# Fitting a minibinder to CheW

The surface targeted here on CheW, a chemotaxis protein from Vibrio, mixes hydrophobic side chains with charged ones and exposed backbone. A binder must cover the greasy parts without leaving polar groups stranded.

Target sequence: MRELTDTQQISHNSSDDTQSTTYREFLGFLIGEELYGINICDIEEIRVWQTPTLIPNSADFVMGVINLRGMIVPIFDLRIRFHRIRPDYQPTTVIIVLKGTNSQGDTKHVGVVVDGVADVITCMAHEITPLQRVTSLSRFIEGITRQKNGLATILSTRPLMDLTEESEEGFCDQ

Starting minibinder, 82 residues: MSEEELEELFERALEVAREMKREKERSRKFRFRGYEYVLEYLRILGFVAVEPIRLPDGSPPEKWEVIEFSEEEWERLLRILQ

Modelled complex:
Amino acid sequence: MRELTDTQQISHNSSDDTQSTTYREFLGFLIGEELYGINICDIEEIRVWQTPTLIPNSADFVMGVINLRGMIVPIFDLRIRFHRIRPDYQPTTVIIVLKGTNSQGDTKHVGVVVDGVADVITCMAHEITPLQRVTSLSRFIEGITRQKNGLATILSTRPLMDLTEESEEGFCDQ
Amino acid sequence: MSEEELEELFERALEVAREMKREKERSRKFRFRGYEYVLEYLRILGFVAVEPIRLPDGSPPEKWEVIEFSEEEWERLLRILQ
């Protein structure tokens, strides 16, 4: 009676065998002791934490801006944005500079502050399971996947690109 | 898995969650009906997962999956761990 599953696998045999084996790679990083990942292709660079230039009257997760080779890049602290905790800054604290497209189709660069970089996360696409429950963080999360030392939470880049607009909406009345 | 077995697994998971809270653990393996499971608490994400990691014959599951509890059951587990 389990042969129906095998039959479906056989039907994929000829030309699309690799569909269920599509390979995904993410840069691993830590918030607290929890492992997160973001598509490695979206990473422009990783920098050791440096205090950004502050923006007056910004949301608490907005750390300011940095000048990256002539480009002004806004810096957001994911530890604050996700958990509303007061983080400290350690030698392992990094800014991950991302390049991506926001919801309006504009190319953006944003920096996100995390507690540290971890190993590359690899998995098959079907091994990324969407969250079962909608939470306040669900829009940032593509899903979770099993890794050797526990679960990794895979983030979507586009909502991170939209943080600039989110912070401006709360800020624009200045 | 039958509906009755799923309910029994959930009650077992509640016991495991209470032990994890007392011991300040984020992950704990446990056995249920010959399977080995792991309960994992992602505190920062605000999420809890129960997943089988070994079949009764000792082999790993063919596909990784998270056990689907009801939203109410999920919230009960999380409340214990928070």

Every structure and outcome here comes from computation, with no affinity measured. Mutations are always in the binder, and each mutant is compared with the parent, the best design so far.

## V38W and W74K

Problem: V38 grazes target R146, and W74 rests against target R133. What do V38W and W74K do?

Solution: Predicted binding is reduced, and the mutant has no reliable pose. Added bulk or a lysine near R133 could be responsible.

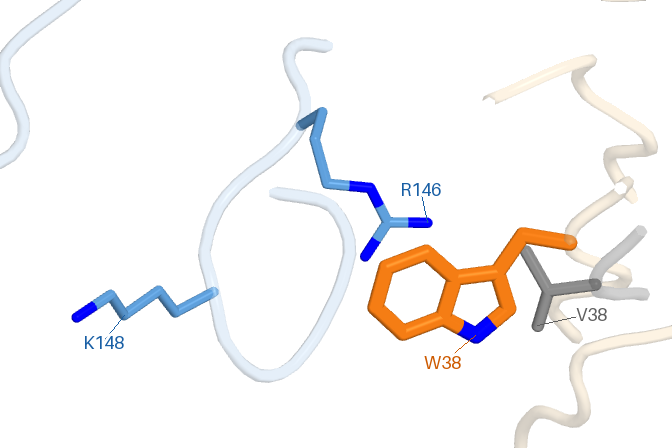
V38W near target R146 and K148, with old side chains gray, new ones orange and target residues blue. Throughout, dashed lines are the polar contacts of just the one model drawn; only those that persist from model to model count as bonds in the text.

## R26K and E71Q

Problem: R26 brushes target E34, while E71 forms a salt bridge with target R133. How do R26K and E71Q fare?

Solution: Predicted binding is essentially unchanged, so the parent stays. Q71 hardly reaches R133, but binder F69 gains a backbone hydrogen bond to it. The salt bridge appears dispensable.

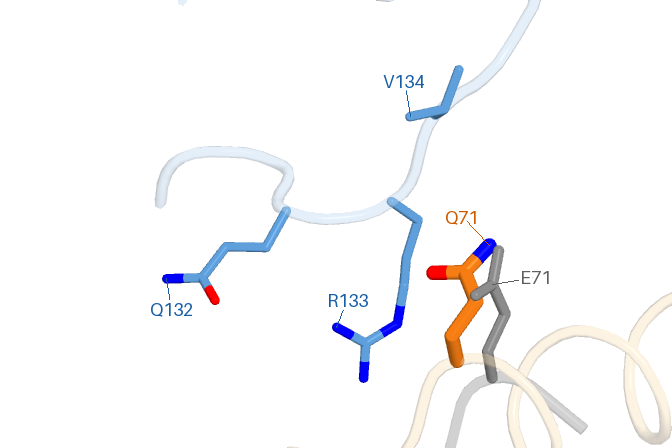
E71Q beside target Q132, R133 and V134.

## F69H and E75D

Problem: F69 has no persistent target contact, and E75 skims target R133. Do F69H and E75D matter?

Solution: They leave predicted binding about level and are dropped. Neither new residue holds a contact, which probably explains it.

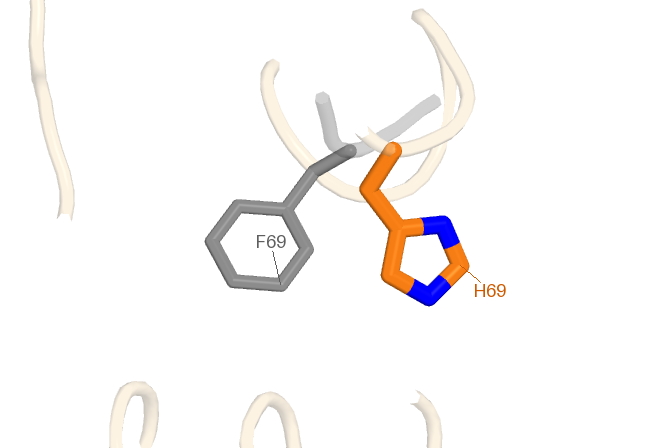
F69H, with no target residue close enough to draw.

## E40H and F47Y

Problem: On neighboring strands, E40 pairs with target R146 and touches L151, while F47 meets target L131 and I144. What follows from E40H and F47Y?

Solution: The pair is predicted to boost binding greatly, making this the new parent. H40 keeps L151 without the salt bridge. Y47 keeps L131 and hydrogen-bonds to the target's Q132 backbone, while binder P52 gains a backbone bond to R146. Tyrosine's hydroxyl plausibly helps, though neither mutation is isolated.

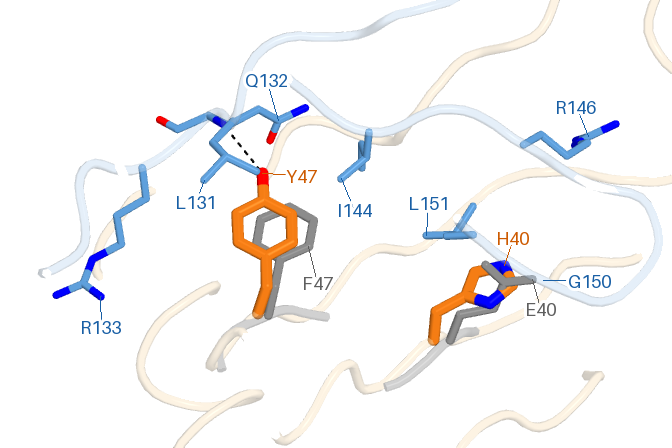
F47Y and E40H among target L131, Q132, I144, R146 and L151.

## H40V and Y47F

Problem: H40 lies against target L151, and Y47 engages target L131 and Q132. What about H40V with Y47F?

Solution: Predicted binding is sharply reduced, with no dependable pose, and the parent stands. Losing the hydroxyl may contribute, but the starting design docks with F47, so valine is also suspect.

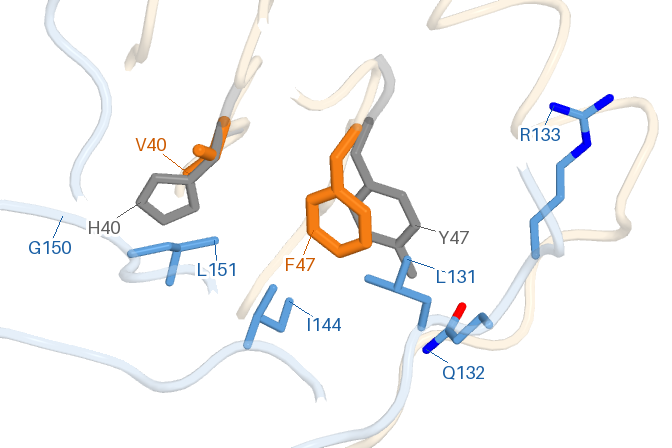
Y47F and H40V laid onto the parent's pose, near target L131, Q132 and L151.

## L42N and W64Q

Problem: L42 contacts target E34 and L151, and the loop residue W64 spans target E127, R146 and L151. What happens with L42N and W64Q?

Solution: This mutant is predicted to impair binding severely and is discarded. N42 hydrogen-bonds to target Y36, and Q64 makes a backbone bond to target T129, but binder R43 and I44 lose theirs to E34. The new bonds apparently cannot replace nonpolar packing.

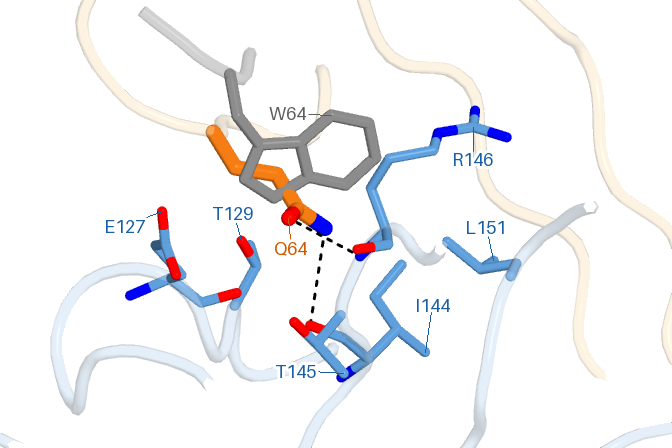
W64Q near target E127, T129, R146 and L151.

## R26N and E75N

Problem: R26 just reaches target E33, and E75 has no lasting contact. What do R26N and E75N change?

Solution: Predicted binding hardly moves, and the parent remains. N26 still grazes E33 and N75 stays unengaged, suggesting both positions are peripheral.

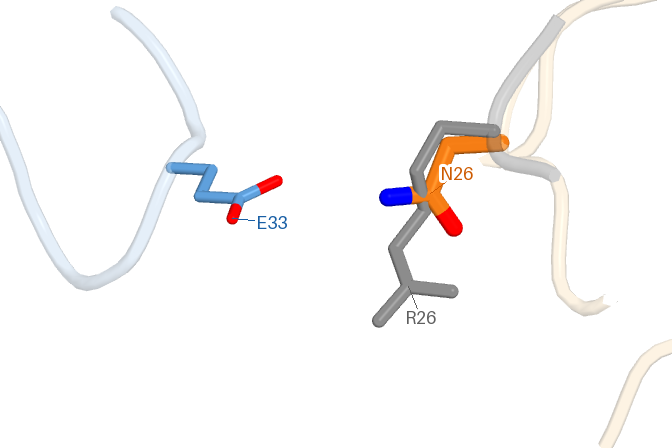
R26N beside target E33.

## L45F and E68D

Problem: L45 touches target I141 and bonds through its backbone to target E34, while E68 brushes target Q132. How do L45F and E68D compare?

Solution: Predicted binding is reduced, so neither is kept. D68 leans on Q132. F45 reaches widely, including target Y36, F82 and L137, but lacks the E34 bond. The ring may pull the loop out of position.

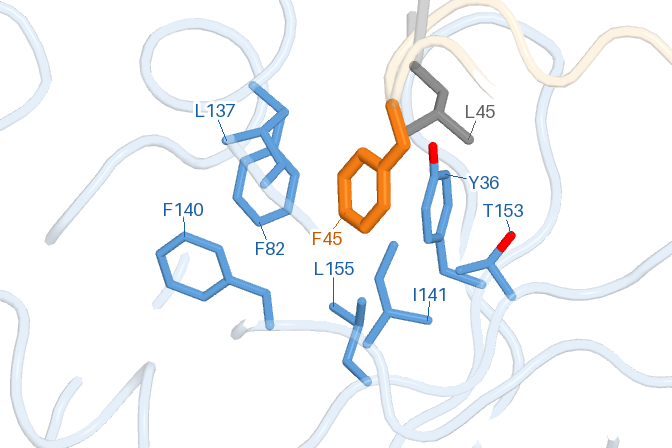
L45F among target Y36, F82, L137, I141, T153 and L155.

## L42Y and W74F

Problem: L42 sits against target E34 and L151, and the helical W74 against target R133. What comes of L42Y and W74F?

Solution: They are predicted to diminish binding strongly and are rejected. Both retain their partners, and Y42 hydrogen-bonds to L151's backbone, yet binder H40, P52 and W64 each lose a contact. Tyrosine may crowd the interface.

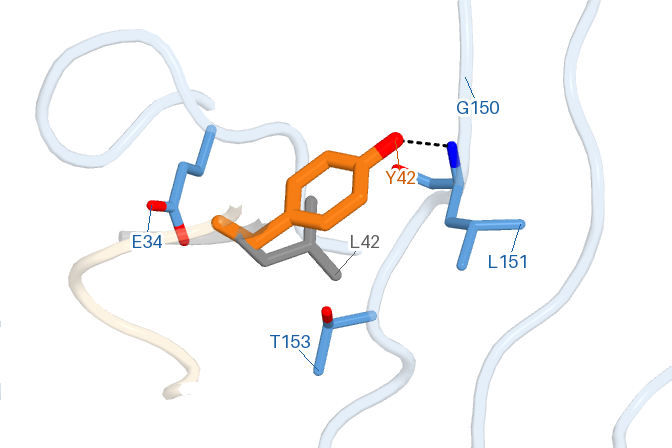
L42Y near target E34, G150, L151 and T153.

## I53L and V66L

Problem: I53 skims target R146, and V66 skims target Q132. What is the effect of I53L and V66L?

Solution: Predicted binding is improved, and this becomes the parent. L53 has no stable contact, but L66 makes a backbone hydrogen bond to Q132, and binder Y47 picks up target I144. Binder L42 and P52 lose contacts, so the gain may reflect a resettled interface.

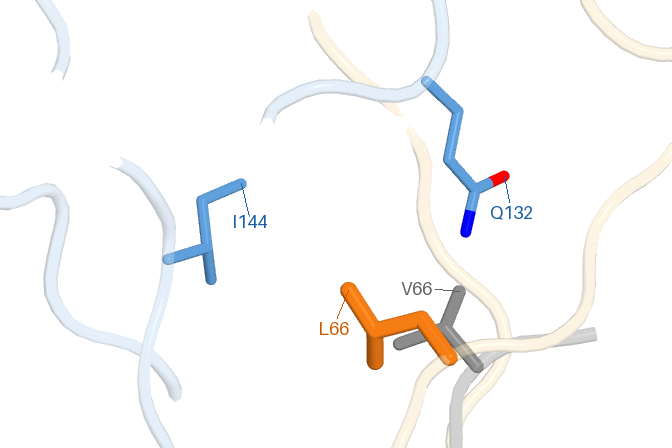
V66L beside target Q132 and I144.

## L42E and L53P

Problem: L42 now touches target E34, while L53 has no regular partner. How do L42E and L53P perform?

Solution: Predicted binding falls steeply, leaving the parent in place. E42 hydrogen-bonds to target Y36 but crowds the like-charged E34. The pose shifts, and binder I44 and L45 lose their backbone bonds to E34. Repulsion is a likely cause, and proline may also distort its strand.

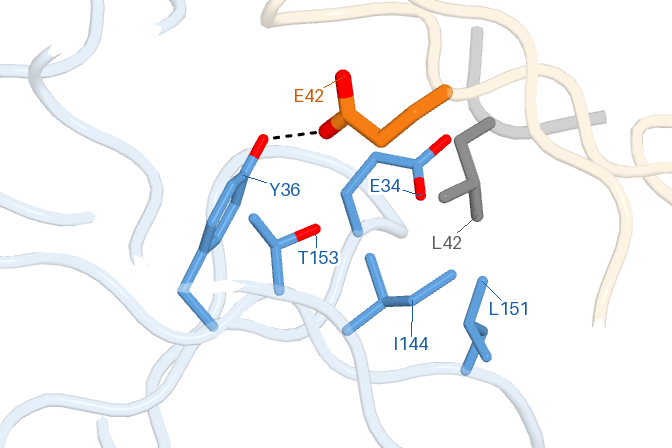
L42E near target E34, Y36 and L151.

## I44K and E68I

Problem: I44 nestles against target I31, E34 and H83, and E68 against target Q132. What do I44K and E68I bring?

Solution: The pair is predicted to impair binding heavily and is set aside. I68 keeps Q132, but K44 loses I31. The binder moves, breaking hydrogen bonds to target Q132 and R133. Lysine probably suits this partly greasy spot poorly.

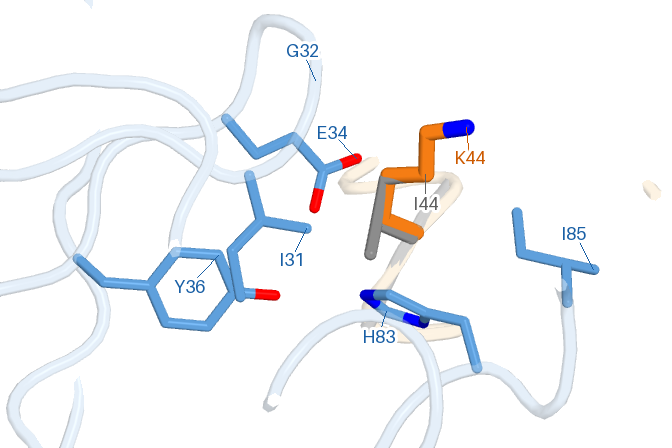
I44K among target I31, E34, Y36 and H83.

## L45M and W64R

Problem: L45 covers target L137, I141 and T153, while W64 covers target E127, I144 to R146, and L151. What results from L45M and W64R?

Solution: Predicted binding is greatly reduced, so the parent holds. The pose changes, M45 loses L137, and R64 manages only a salt bridge with E127, seemingly a poor substitute for tryptophan's broad face.

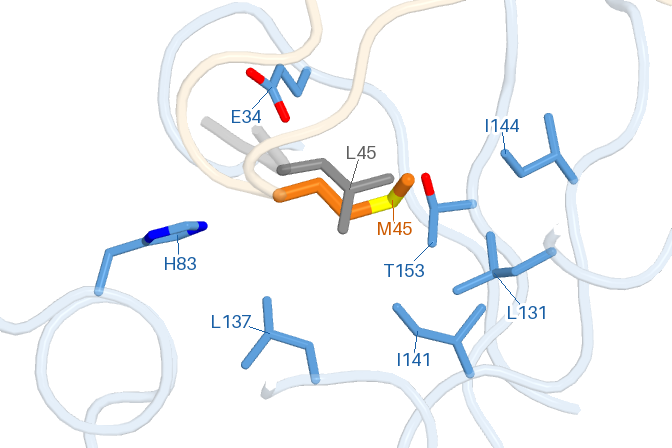
L45M near target E34, L137, I141 and T153.

## L42M and S70G

Problem: L42 contacts target E34, and S70 makes a backbone hydrogen bond to target R133. What about L42M with S70G?

Solution: This mutant is predicted to improve binding and takes over as parent. M42 reaches target I144 and L151. G70 only grazes R133, but binder Y47 and E68 now press against it. Flexible, nonpolar methionine may fit where asparagine, glutamate and tyrosine do not, though glycine could share the credit.

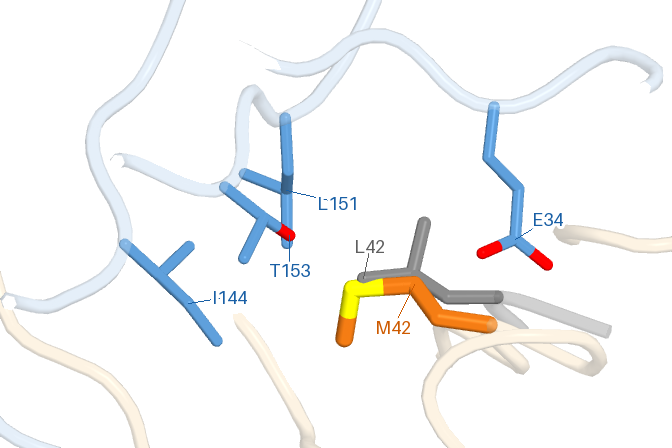
L42M near target E34, I144, L151 and T153.

## Y47F and W64R

Problem: Y47 hydrogen-bonds to the backbone of target Q132 and R133, and W64 lies on target E127, T145 and R146. How do Y47F and W64R behave together?

Solution: Predicted binding drops markedly, and neither survives. F47 keeps most of its packing but cannot make those bonds, while R64 approaches the positively charged R146. Either change could plausibly hurt.

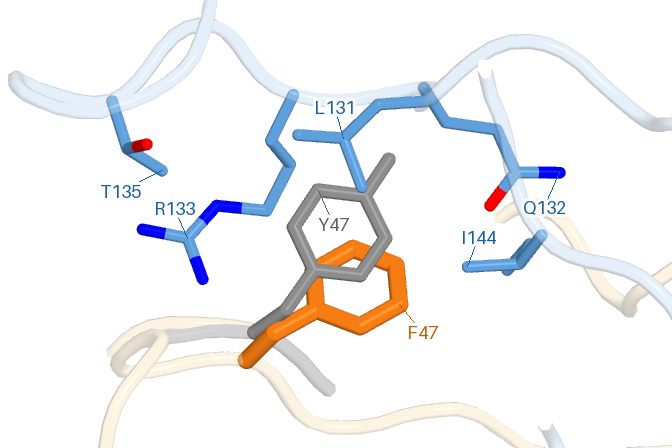
Y47F beside target L131, Q132, R133, T135 and I144.

## E51Q and L53V

Problem: E51 forms a salt bridge with target R146, which L53 merely brushes. What do E51Q and L53V yield?

Solution: They are predicted to diminish binding, and the parent is retained. Q51 scarcely touches R146 and V53 loses contact. The missing charge pair is the likelier cause.

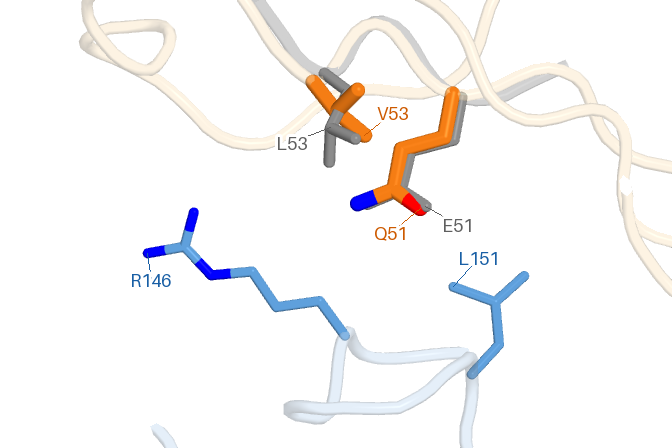
E51Q and L53V near target R146 and L151.

## What CheW asks of a binder

The best design carries E40H, L42M, F47Y, I53L, V66L and S70G. Its predicted binding is greatly improved over the start, with a confidently modelled interface.

Final sequence: MSEEELEELFERALEVAREMKREKERSRKFRFRGYEYVLHYMRILGYVAVEPLRLPDGSPPEKWELIEFGEEEWERLLRILQ

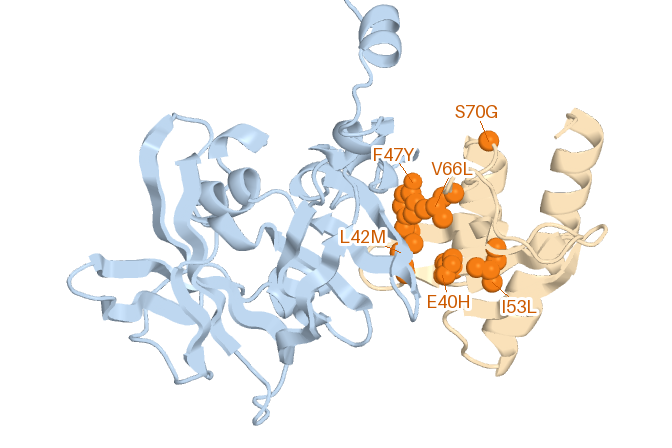
The final complex, target pale blue and binder pale orange, with side chains that differ from the start as orange spheres.

Because mutations come in pairs, individual preferences are inferred. The predictions favor a binder loop at 43 to 45 that hydrogen-bonds through its backbone to target E34, with isoleucine at 44 against I31 and leucine at 45 against L137 and I141. Around target I144 and L151, they favor histidine at 40, methionine at 42 and leucine at 66.

They also favor tyrosine at 47 for the target's Q132 and R133 backbone, glutamate at 51 and tryptophan at 64 for R146, and tryptophan at 74 for R133. Binder positions 26, 71 and 75 look tolerant. The models argue against polar or aromatic residues at 42, lysine at 44, phenylalanine at 45, and trading the rings at 47 and 64 for side chains that lose their hydrogen bonds or packing.